Student: What is the starting design, and how does it sit?

Tutor: It is a nanobody against ZapA, a cell division protein from a Bacillota bacterium.

Student: The target sequence is: MGEDRNKVNVRIFGEEYTLKGRANPEYIKEIAHYVDAIMQEIKERNPKLASTQVAVLAAVNIADLYFTSRWNEKGWAAREKGDDKPEGGEE

The starting nanobody is: QVKLEESGGGSVQAGGSLRLSCAASGHISRAHPMGWFRQVPGKEREGVARILLLLDRTWYADSVRDRFTISQDNAKNTVYLQMNSLKLEDTAIYYCTLEQIFVSPGLERRIVWGQGTQVTVSS

Backbone model:
């Protein structure tokens, strides 16, 4: 609404985007950097994925980080009961 | 494979301090959070502190927020937990963690755990 905002040019997964918004430009660059890092890791670990699949998995990981950012409210252990054992470093 | 090696545990009187270290070996991505969980015998493990290495963003359990500090040394692939003003209820086994991300459906392991280090706080 009349708040011409910062335009920030970022590169995510090899493509350039212009992001507009009220947020601090450094913050916008920071989130783009994180999205890029996640997508790069997914592609490295599974090179056969198409770019759209990489983007979907990145979104899943970001959603997971968002929901688990409240460790003190719901307890990380509740999410891990059936997934991992406390054996540490195995594999 | 990534392996985590904790050190720094031990016994201390209430009000004292300890510093835990966790060195990661192997290939790690800094996009994966690292952190600390603790377990009191007979209770579920609980998250204590978490750091996203790439952005140096930190999260803490409410019970420790004012007393514990998680930090990193990028040159050494090491994460630290500075525990100040220790209380009896902080007595637990502390586990270092590395959170793996989903890279495909059916990922079997999401968290790499260290072997744990005992912290005992006495009055």
């Amino acid at each position: 609404m009349g708040e011409d905002r910062n335009k920030v040019n970022v590169r995510i997964f090899g493509e350039e985007y212009t992001l507009k918004g009220r947020a601090n430009p450094e913050y916008i660059k920071e989130i783009a950097h994180y999205v890029d890092a996640i997508m790069q890791e997914i592609k490295e670990r599974n090179p056969k994925l198409a770019s759209t699949q990489v983007a979907v998995l990145a979104a899943v990981n970001i959603a997971d980080l968002y929901f688990t950012s409240r460790w003190n409210e719901k307890g990380w252990a509740a999410r891990e009961k059936g997934d991992d054992k406390p054996e540490g470093g195995e594999e | 494979q990534v392996k985590l090696e904790e050190s720094g545990g031990g016994s201390v009187q209430a009000g004292g301090s300890l510093r835990l270290s966790c060195a990661a070996s192997g290939h790690i991505s800094r996009a994966h959070p690292m952190g600390w969980f603790r377990q009191v015998p007979g209770k579920e493990r609980e998250g204590v502190a978490r750091i996203l290495l790439l952005l140096d963003r930190t999260w803490y359990a409410d019970s420790v927020r004012d007393r514990f500090t998680i930090s990193q040394d990028n040159a050494k692939n090491t994460v630290y937990l500075q525990m100040n003003s220790l209380k009896l209820e902080d007595t637990a086994i502390y586990y270092c963690t590395l959170e793996q991300i989903f890279v495909s459906p059916g990922l079997e392991r999401r968290i790499v755990w260290g072997q744990g280090t005992q912290v005992t706080v006495s009055s």

Tutor: We number each chain sequentially, without an antibody scheme. All structures and binding effects here are computed, not measured. The nanobody lies across ZapA's helices, with CDR1 at target Ile38 and Glu41, CDR2 around Tyr34, and CDR3 against Ile42, Arg45 and Asn61. Its framework reaches target Trp76 and the tail beyond. Each design mutates the parent, the best nanobody so far, and is compared with it.

Student: What happens with leucine 52 to asparagine and leucine 54 to alanine, in CDR2?

Tutor: Predicted affinity is lower. Both leucines rest against target Tyr34, and Leu54 also meets target His33. The design has no reliable pose, but a polar and a tiny side chain probably cover those rings less well.

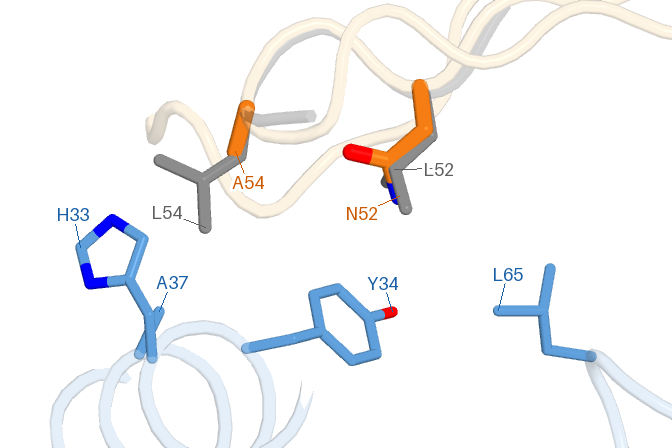
Leucine 52 to asparagine and leucine 54 to alanine, overlaid on the parent's pose, with old side chains gray, new ones orange, and target His33, Tyr34, Ala37 and Leu65 blue. In every panel, a dashed line is a polar contact in that particular model; the discussion ignores those that don't recur across predictions.

Student: And isoleucine 101 to leucine with proline 105 to phenylalanine, in CDR3?

Tutor: This pair is predicted to boost binding greatly, and the design becomes the parent. Leu101 keeps isoleucine's contacts with target Ile38, Glu41 and Asn61. Pro105 has no lasting contact, whereas Phe105 settles against target Gln53, Val56 and Leu57. The binder's Val103 gains a backbone hydrogen bond to target Asn46, while CDR1 loses its hydrogen bonds to Glu41. Covering a greasy patch with the new ring is a plausible cause, though neither mutation is tested alone.

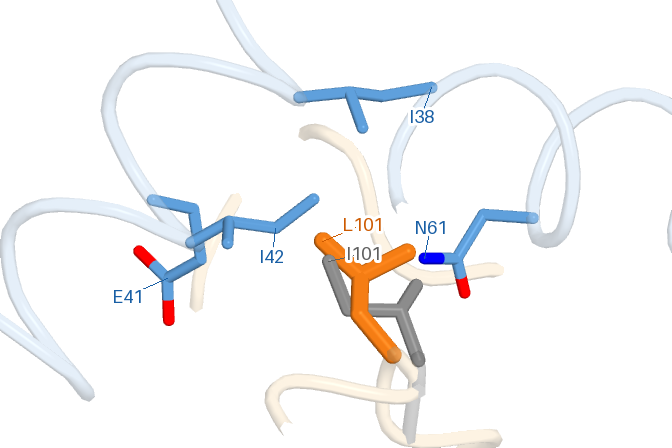
Isoleucine 101 to leucine, beside target Ile38, Glu41, Ile42 and Asn61.

Student: How about leucine 101 to histidine with phenylalanine 105 to tryptophan?

Tutor: They are expected to reduce affinity sharply, and no dependable pose emerges. Histidine may be too polar beside target Ile38, or tryptophan too large at Val56 and Leu57.

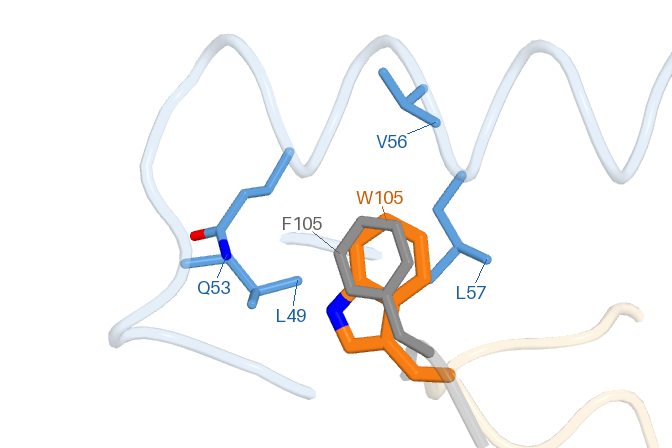
Phenylalanine 105 to tryptophan, with target Leu49, Gln53, Val56 and Leu57.

Student: Suppose we combine leucine 101 to isoleucine with phenylalanine 102 to proline?

Tutor: Predicted affinity is much lower, and the placement is uncertain. The parent's Phe102 lies against target Asn61 and Asp64, with a backbone hydrogen bond to Asn61. Proline lacks both the aromatic ring and a backbone NH, so it is the likelier cause, especially as Ile101 fits in the starting design.

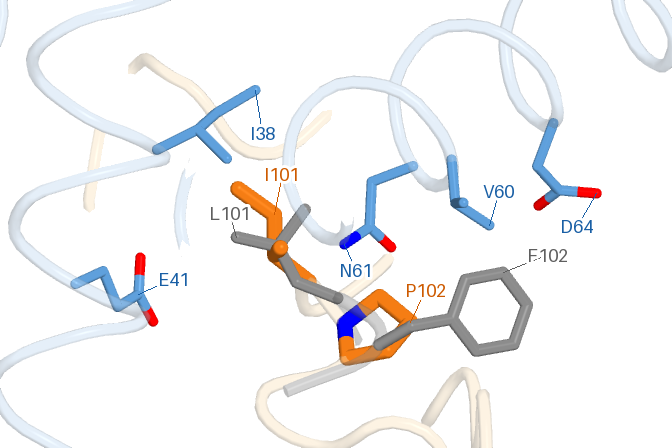
Phenylalanine 102 to proline and leucine 101 to isoleucine, near target Ile38, Glu41, Asn61 and Asp64.

Student: What about alanine 31 to tryptophan, in CDR1, again with leucine 101 to isoleucine?

Tutor: Together they are predicted to diminish binding severely. The parent's Ala31 sits against target Ala37, where tryptophan may lack room. With no trustworthy pose that is a guess, and reverting position 101 could contribute.

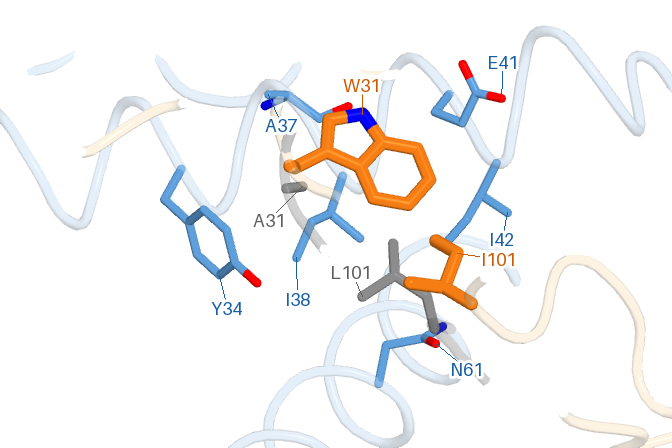
Alanine 31 to tryptophan and leucine 101 to isoleucine, by target Tyr34, Ala37, Ile38 and Glu41.

Student: And alanine 31 to tyrosine with arginine 50 to histidine?

Tutor: These are expected to reduce affinity. Tyr31 spreads over target Tyr34, Ala37, Ile38 and Glu41, hydrogen bonding to the last. But the nanobody shifts, and its Leu52 leaves Tyr34. In CDR2, His50 still touches target Trp76 but lacks arginine's hydrogen bonds to Thr68 and Ser69. The added contacts apparently fail to offset the losses.

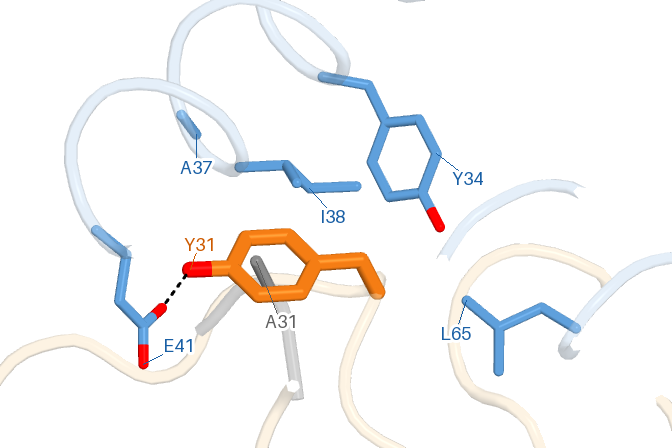
Alanine 31 to tyrosine, among target Tyr34, Ala37, Ile38 and Glu41.

Student: What do serine 29 to lysine and leucine 101 to glutamine do?

Tutor: They give a far lower predicted affinity and no credible pose. Ser29 touches target Glu41, so lysine might seem a natural partner. Glutamine, however, brings a polar amide to where leucine meets target Ile38, which may be costly. Their effects cannot be separated.

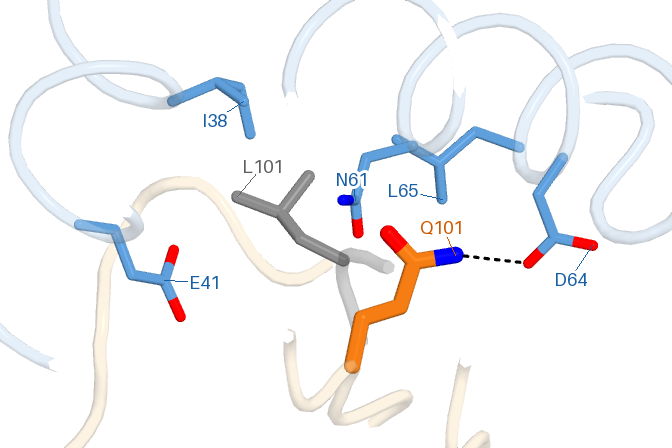
Leucine 101 to glutamine, near target Ile38, Glu41 and Asn61.

Student: How do leucine 52 to tyrosine and phenylalanine 105 to tyrosine fare?

Tutor: The design is predicted to diminish binding greatly, and its pose is unresolved. Tyr52 may crowd target Tyr34, where leucine fits, or the hydroxyl of Tyr105 may suit the patch at Val56 and Leu57 poorly.

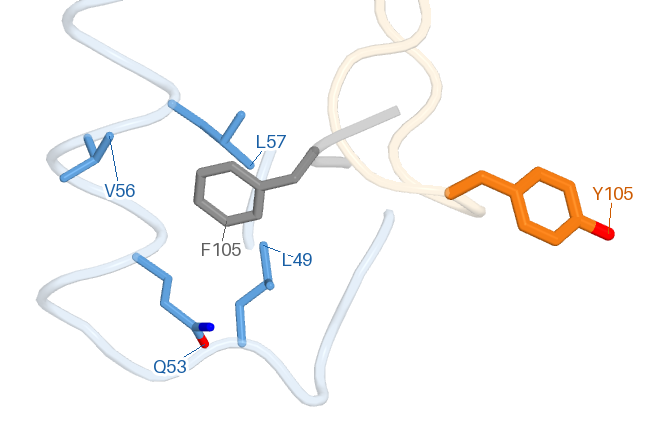
Phenylalanine 105 to tyrosine, overlaid on the parent's pose, with target Leu49, Gln53, Val56 and Leu57.

Student: What about leucine 101 to glycine with arginine 110 to tyrosine?

Tutor: Predicted affinity is lower. Gly101 gives up target Ile38 and Glu41 and only grazes Asn61. Tyr110 brushes target Lys81, whereas this parent's Arg110 has no stable partner. The nanobody shifts and CDR1 regains hydrogen bonds to Glu41, perhaps cushioning the loss of leucine.

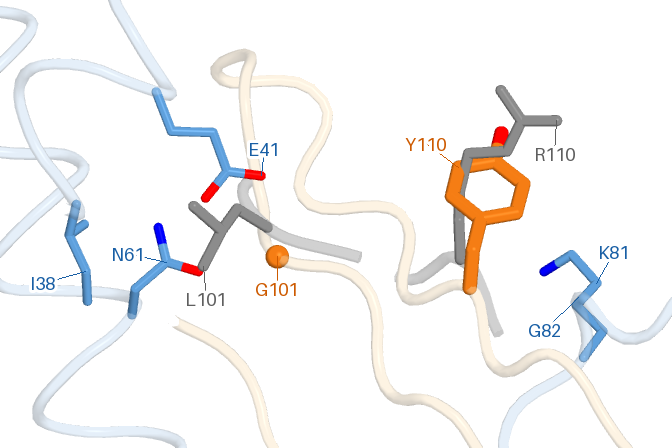
Leucine 101 to glycine and arginine 110 to tyrosine, with target Ile38, Glu41, Asn61 and Lys81.

Student: And arginine 50 to threonine with leucine 54 to valine?

Tutor: That combination is expected to reduce affinity. Val54 keeps leucine's contacts with target His33 and Tyr34. Thr50 still meets target Trp76, but the hydrogen bonds to Thr68 and Ser69 go and the pose moves. As with histidine, arginine's reach may be what is missing.

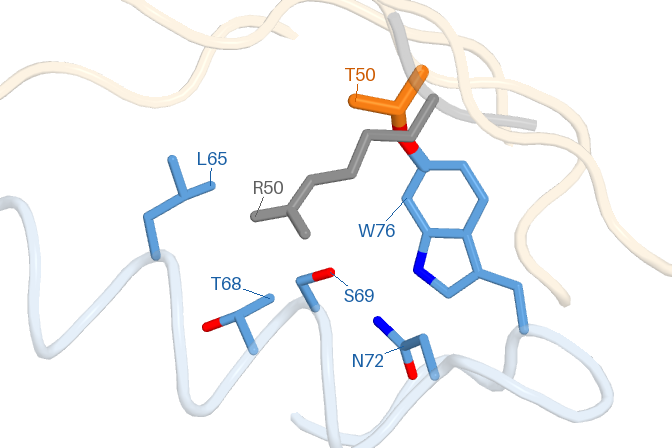
Arginine 50 to threonine, near target Thr68, Ser69 and Trp76.

Student: What comes of phenylalanine 102 to isoleucine with arginine 110 to tyrosine?

Tutor: Predicted affinity is about unchanged, so the parent stays. Ile102 keeps the backbone hydrogen bond to target Asn61 but loses the packing against Asn61 and Asp64. Neither residue at 110 holds a contact. The pose shifts and the binder's Phe105 reaches target Leu49, which may compensate.

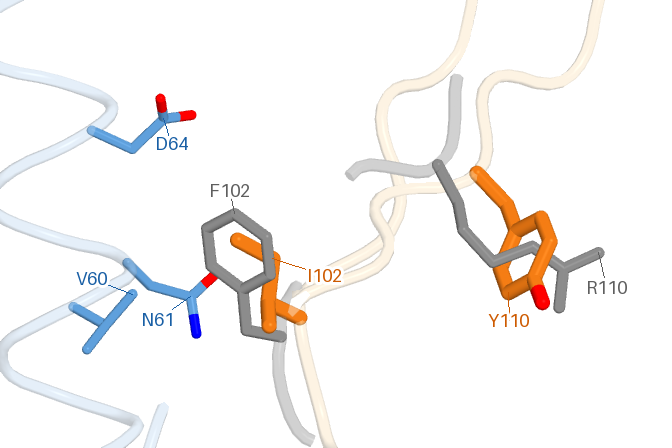
Phenylalanine 102 to isoleucine and arginine 110 to tyrosine, with target Val60, Asn61 and Asp64.

Student: How about leucine 55 to methionine with valine 103 to glycine?

Tutor: A large drop in affinity is expected. Met55 touches target Glu30 and Tyr34, as leucine does. Gly103 retains the backbone hydrogen bond to target Asn46 but leaves Ile42 and Arg45 uncovered. That lost packing, perhaps with a floppier loop, is the likelier explanation.

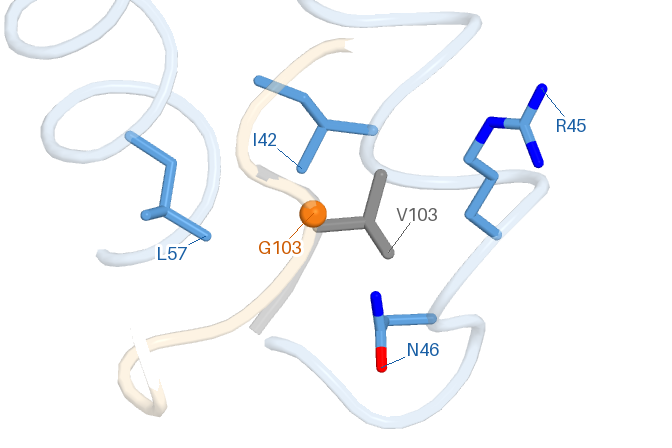
Valine 103 to glycine, beside target Ile42, Arg45, Asn46 and Leu57.

Student: And serine 29 to aspartate with phenylalanine 102 to leucine?

Tutor: These are predicted to diminish binding steeply. Asp29 puts a negative charge beside target Glu41, where serine is neutral. Leu102 keeps the backbone bond to target Asn61 and loses the ring's packing. Since the Ile102 design tolerates the same loss, suspicion falls on charge repulsion.

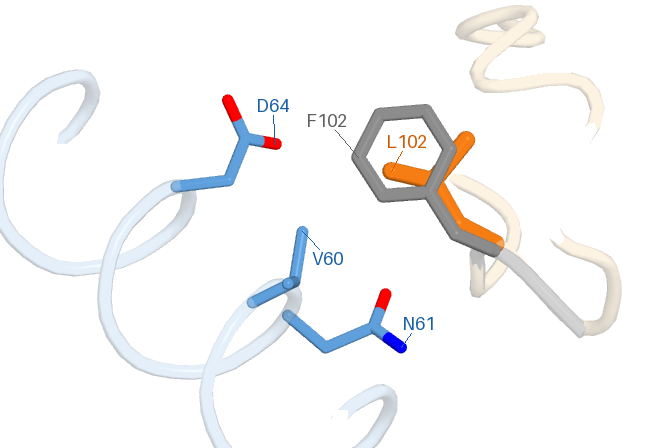
Phenylalanine 102 to leucine, near target Val60, Asn61 and Asp64.

Student: What about proline 33 to isoleucine with phenylalanine 102 to tyrosine?

Tutor: They are expected to enhance affinity, and both carry forward in a new parent. In CDR1, Pro33 only skims target Leu65, while Ile33 makes a proper hydrophobic contact. Tyr102 preserves phenylalanine's packing and backbone bond. The binder's His27 also gains target Glu41 and Arg45, and Phe105 gains Leu49, though Arg50 loses its bond to Ser69. Fuller packing probably helps, but the credit cannot be divided.

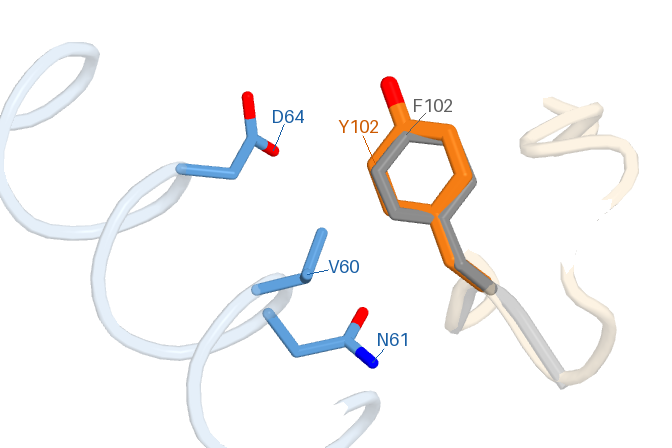
Phenylalanine 102 to tyrosine, with target Val60, Asn61 and Asp64.

Student: What happens with serine 104 to histidine and arginine 109 to isoleucine?

Tutor: Predicted affinity is much lower, with no convincing pose. The parent's Arg109 forms a salt bridge with target Asp64, which isoleucine cannot do. Ser104 lightly touches target Asn46 and Leu57, where histidine might also crowd the loop.

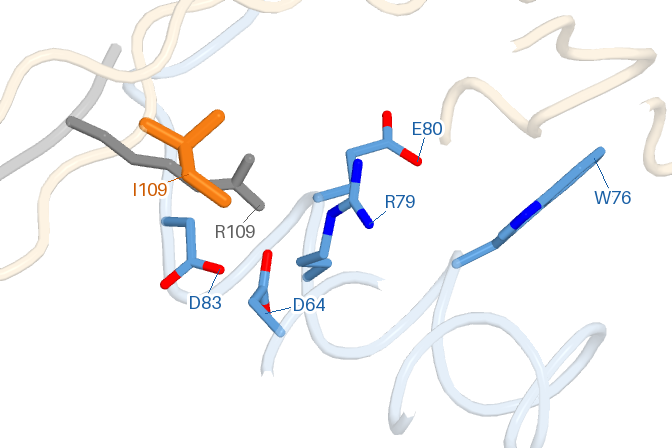
Arginine 109 to isoleucine, near target Asp64, Trp76, Glu80 and Asp83.

Student: And phenylalanine 105 to asparagine with isoleucine 111 to valine?

Tutor: The pair is expected to reduce affinity greatly. Phe105 covers target Leu49, Gln53, Val56 and Leu57, but Asn105 just skims Leu49 and Gln53. Val111 also loses isoleucine's contact with target Glu80. A small polar amide seems a poor cover for this hydrophobic patch.

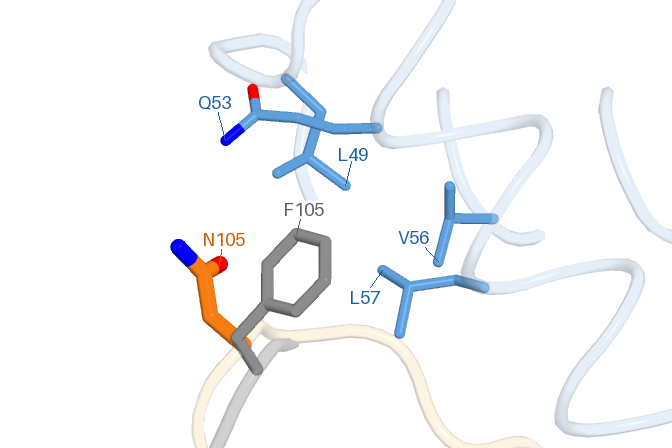
Phenylalanine 105 to asparagine, against target Leu49, Gln53, Val56 and Leu57.

Student: How about phenylalanine 105 to threonine with arginine 110 to tyrosine?

Tutor: This is predicted to diminish binding. Thr105 makes only glancing contact with target Leu49, Gln53 and Leu57, and the binder's Arg57 loses its salt bridge to target Glu30. Tyr110 reaches target Pro86, unlike arginine, but apparently cannot make up for the missing phenylalanine.

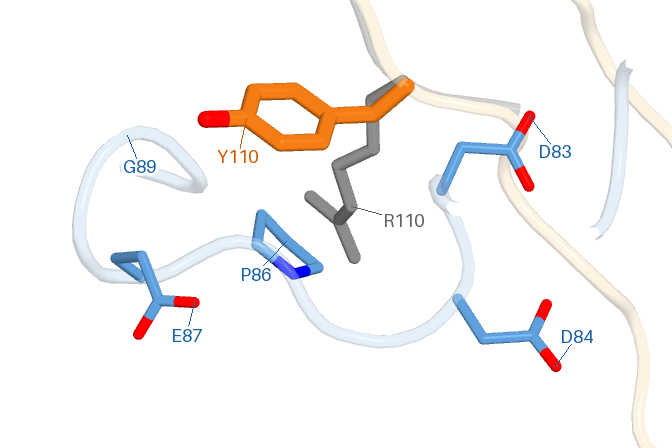
Arginine 110 to tyrosine, near target Asp84, Pro86 and Glu87.

Student: What do histidine 32 to tyrosine and glycine 106 to serine do?

Tutor: Predicted affinity is higher, and both mutations are kept. His32 hardly reaches target Glu41, whereas the longer Tyr32 lies against it and forms a hydrogen bond. Neither glycine nor serine at 106 has a lasting contact. Tyrosine offers the visible explanation, though serine might steady the loop.

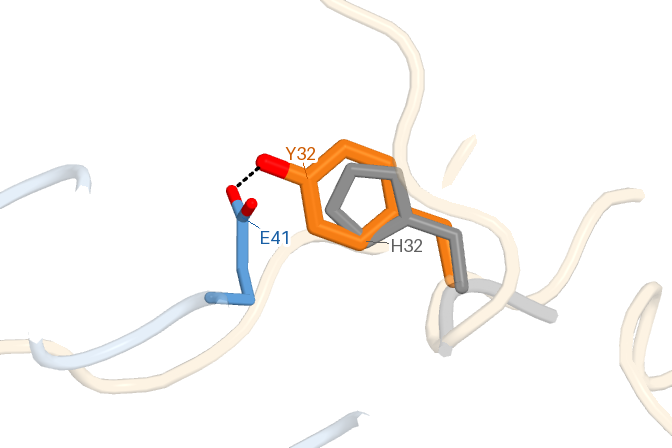
Histidine 32 to tyrosine, beside target Glu41.

Student: Which design is best overall?

Tutor: That last one, carrying Tyr32, Ile33, Leu101, Tyr102, Phe105 and Ser106. Its predicted affinity is far higher than the starting design's, and its interface is modelled with confidence.

Its sequence is: QVKLEESGGGSVQAGGSLRLSCAASGHISRAYIMGWFRQVPGKEREGVARILLLLDRTWYADSVRDRFTISQDNAKNTVYLQMNSLKLEDTAIYYCTLEQLYVSFSLERRIVWGQGTQVTVSS

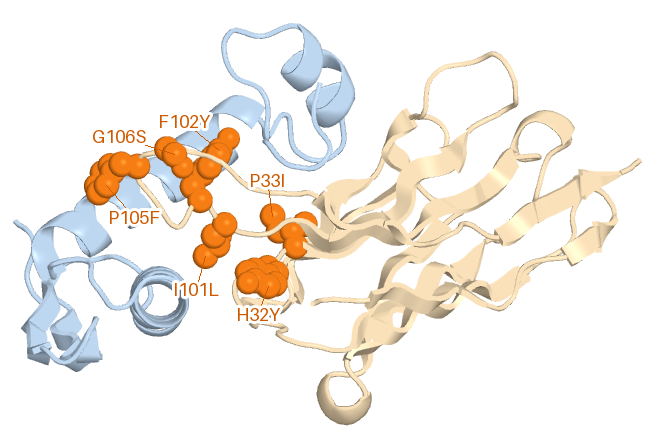
The final complex, with the target pale blue, the binder pale orange, and side chains that differ from the start as orange spheres.

Student: So what does this target want from a binder?

Tutor: The predictions favor hydrophobic side chains of the right size, although paired mutations leave individual contributions uncertain. In CDR3, that means Leu101 at target Ile38, Val103 at Ile42 and Arg45, and Phe105 at Val56 and Leu57. Position 102 keeps a backbone hydrogen bond to target Asn61, with tyrosine favored, and Arg109 pairs with target Asp64.

In CDR1, they favor a small residue at 31, Tyr32 bonding to target Glu41, and Ile33 against target Leu65. In CDR2, they favor leucines around target Tyr34 and the long Arg50 by target Trp76.

They argue against a negative charge beside target Glu41, bulky rings at binder position 31, proline at 102, glycine at 101 or 103, polar residues at 101, and smaller, larger or more polar substitutes for Phe105.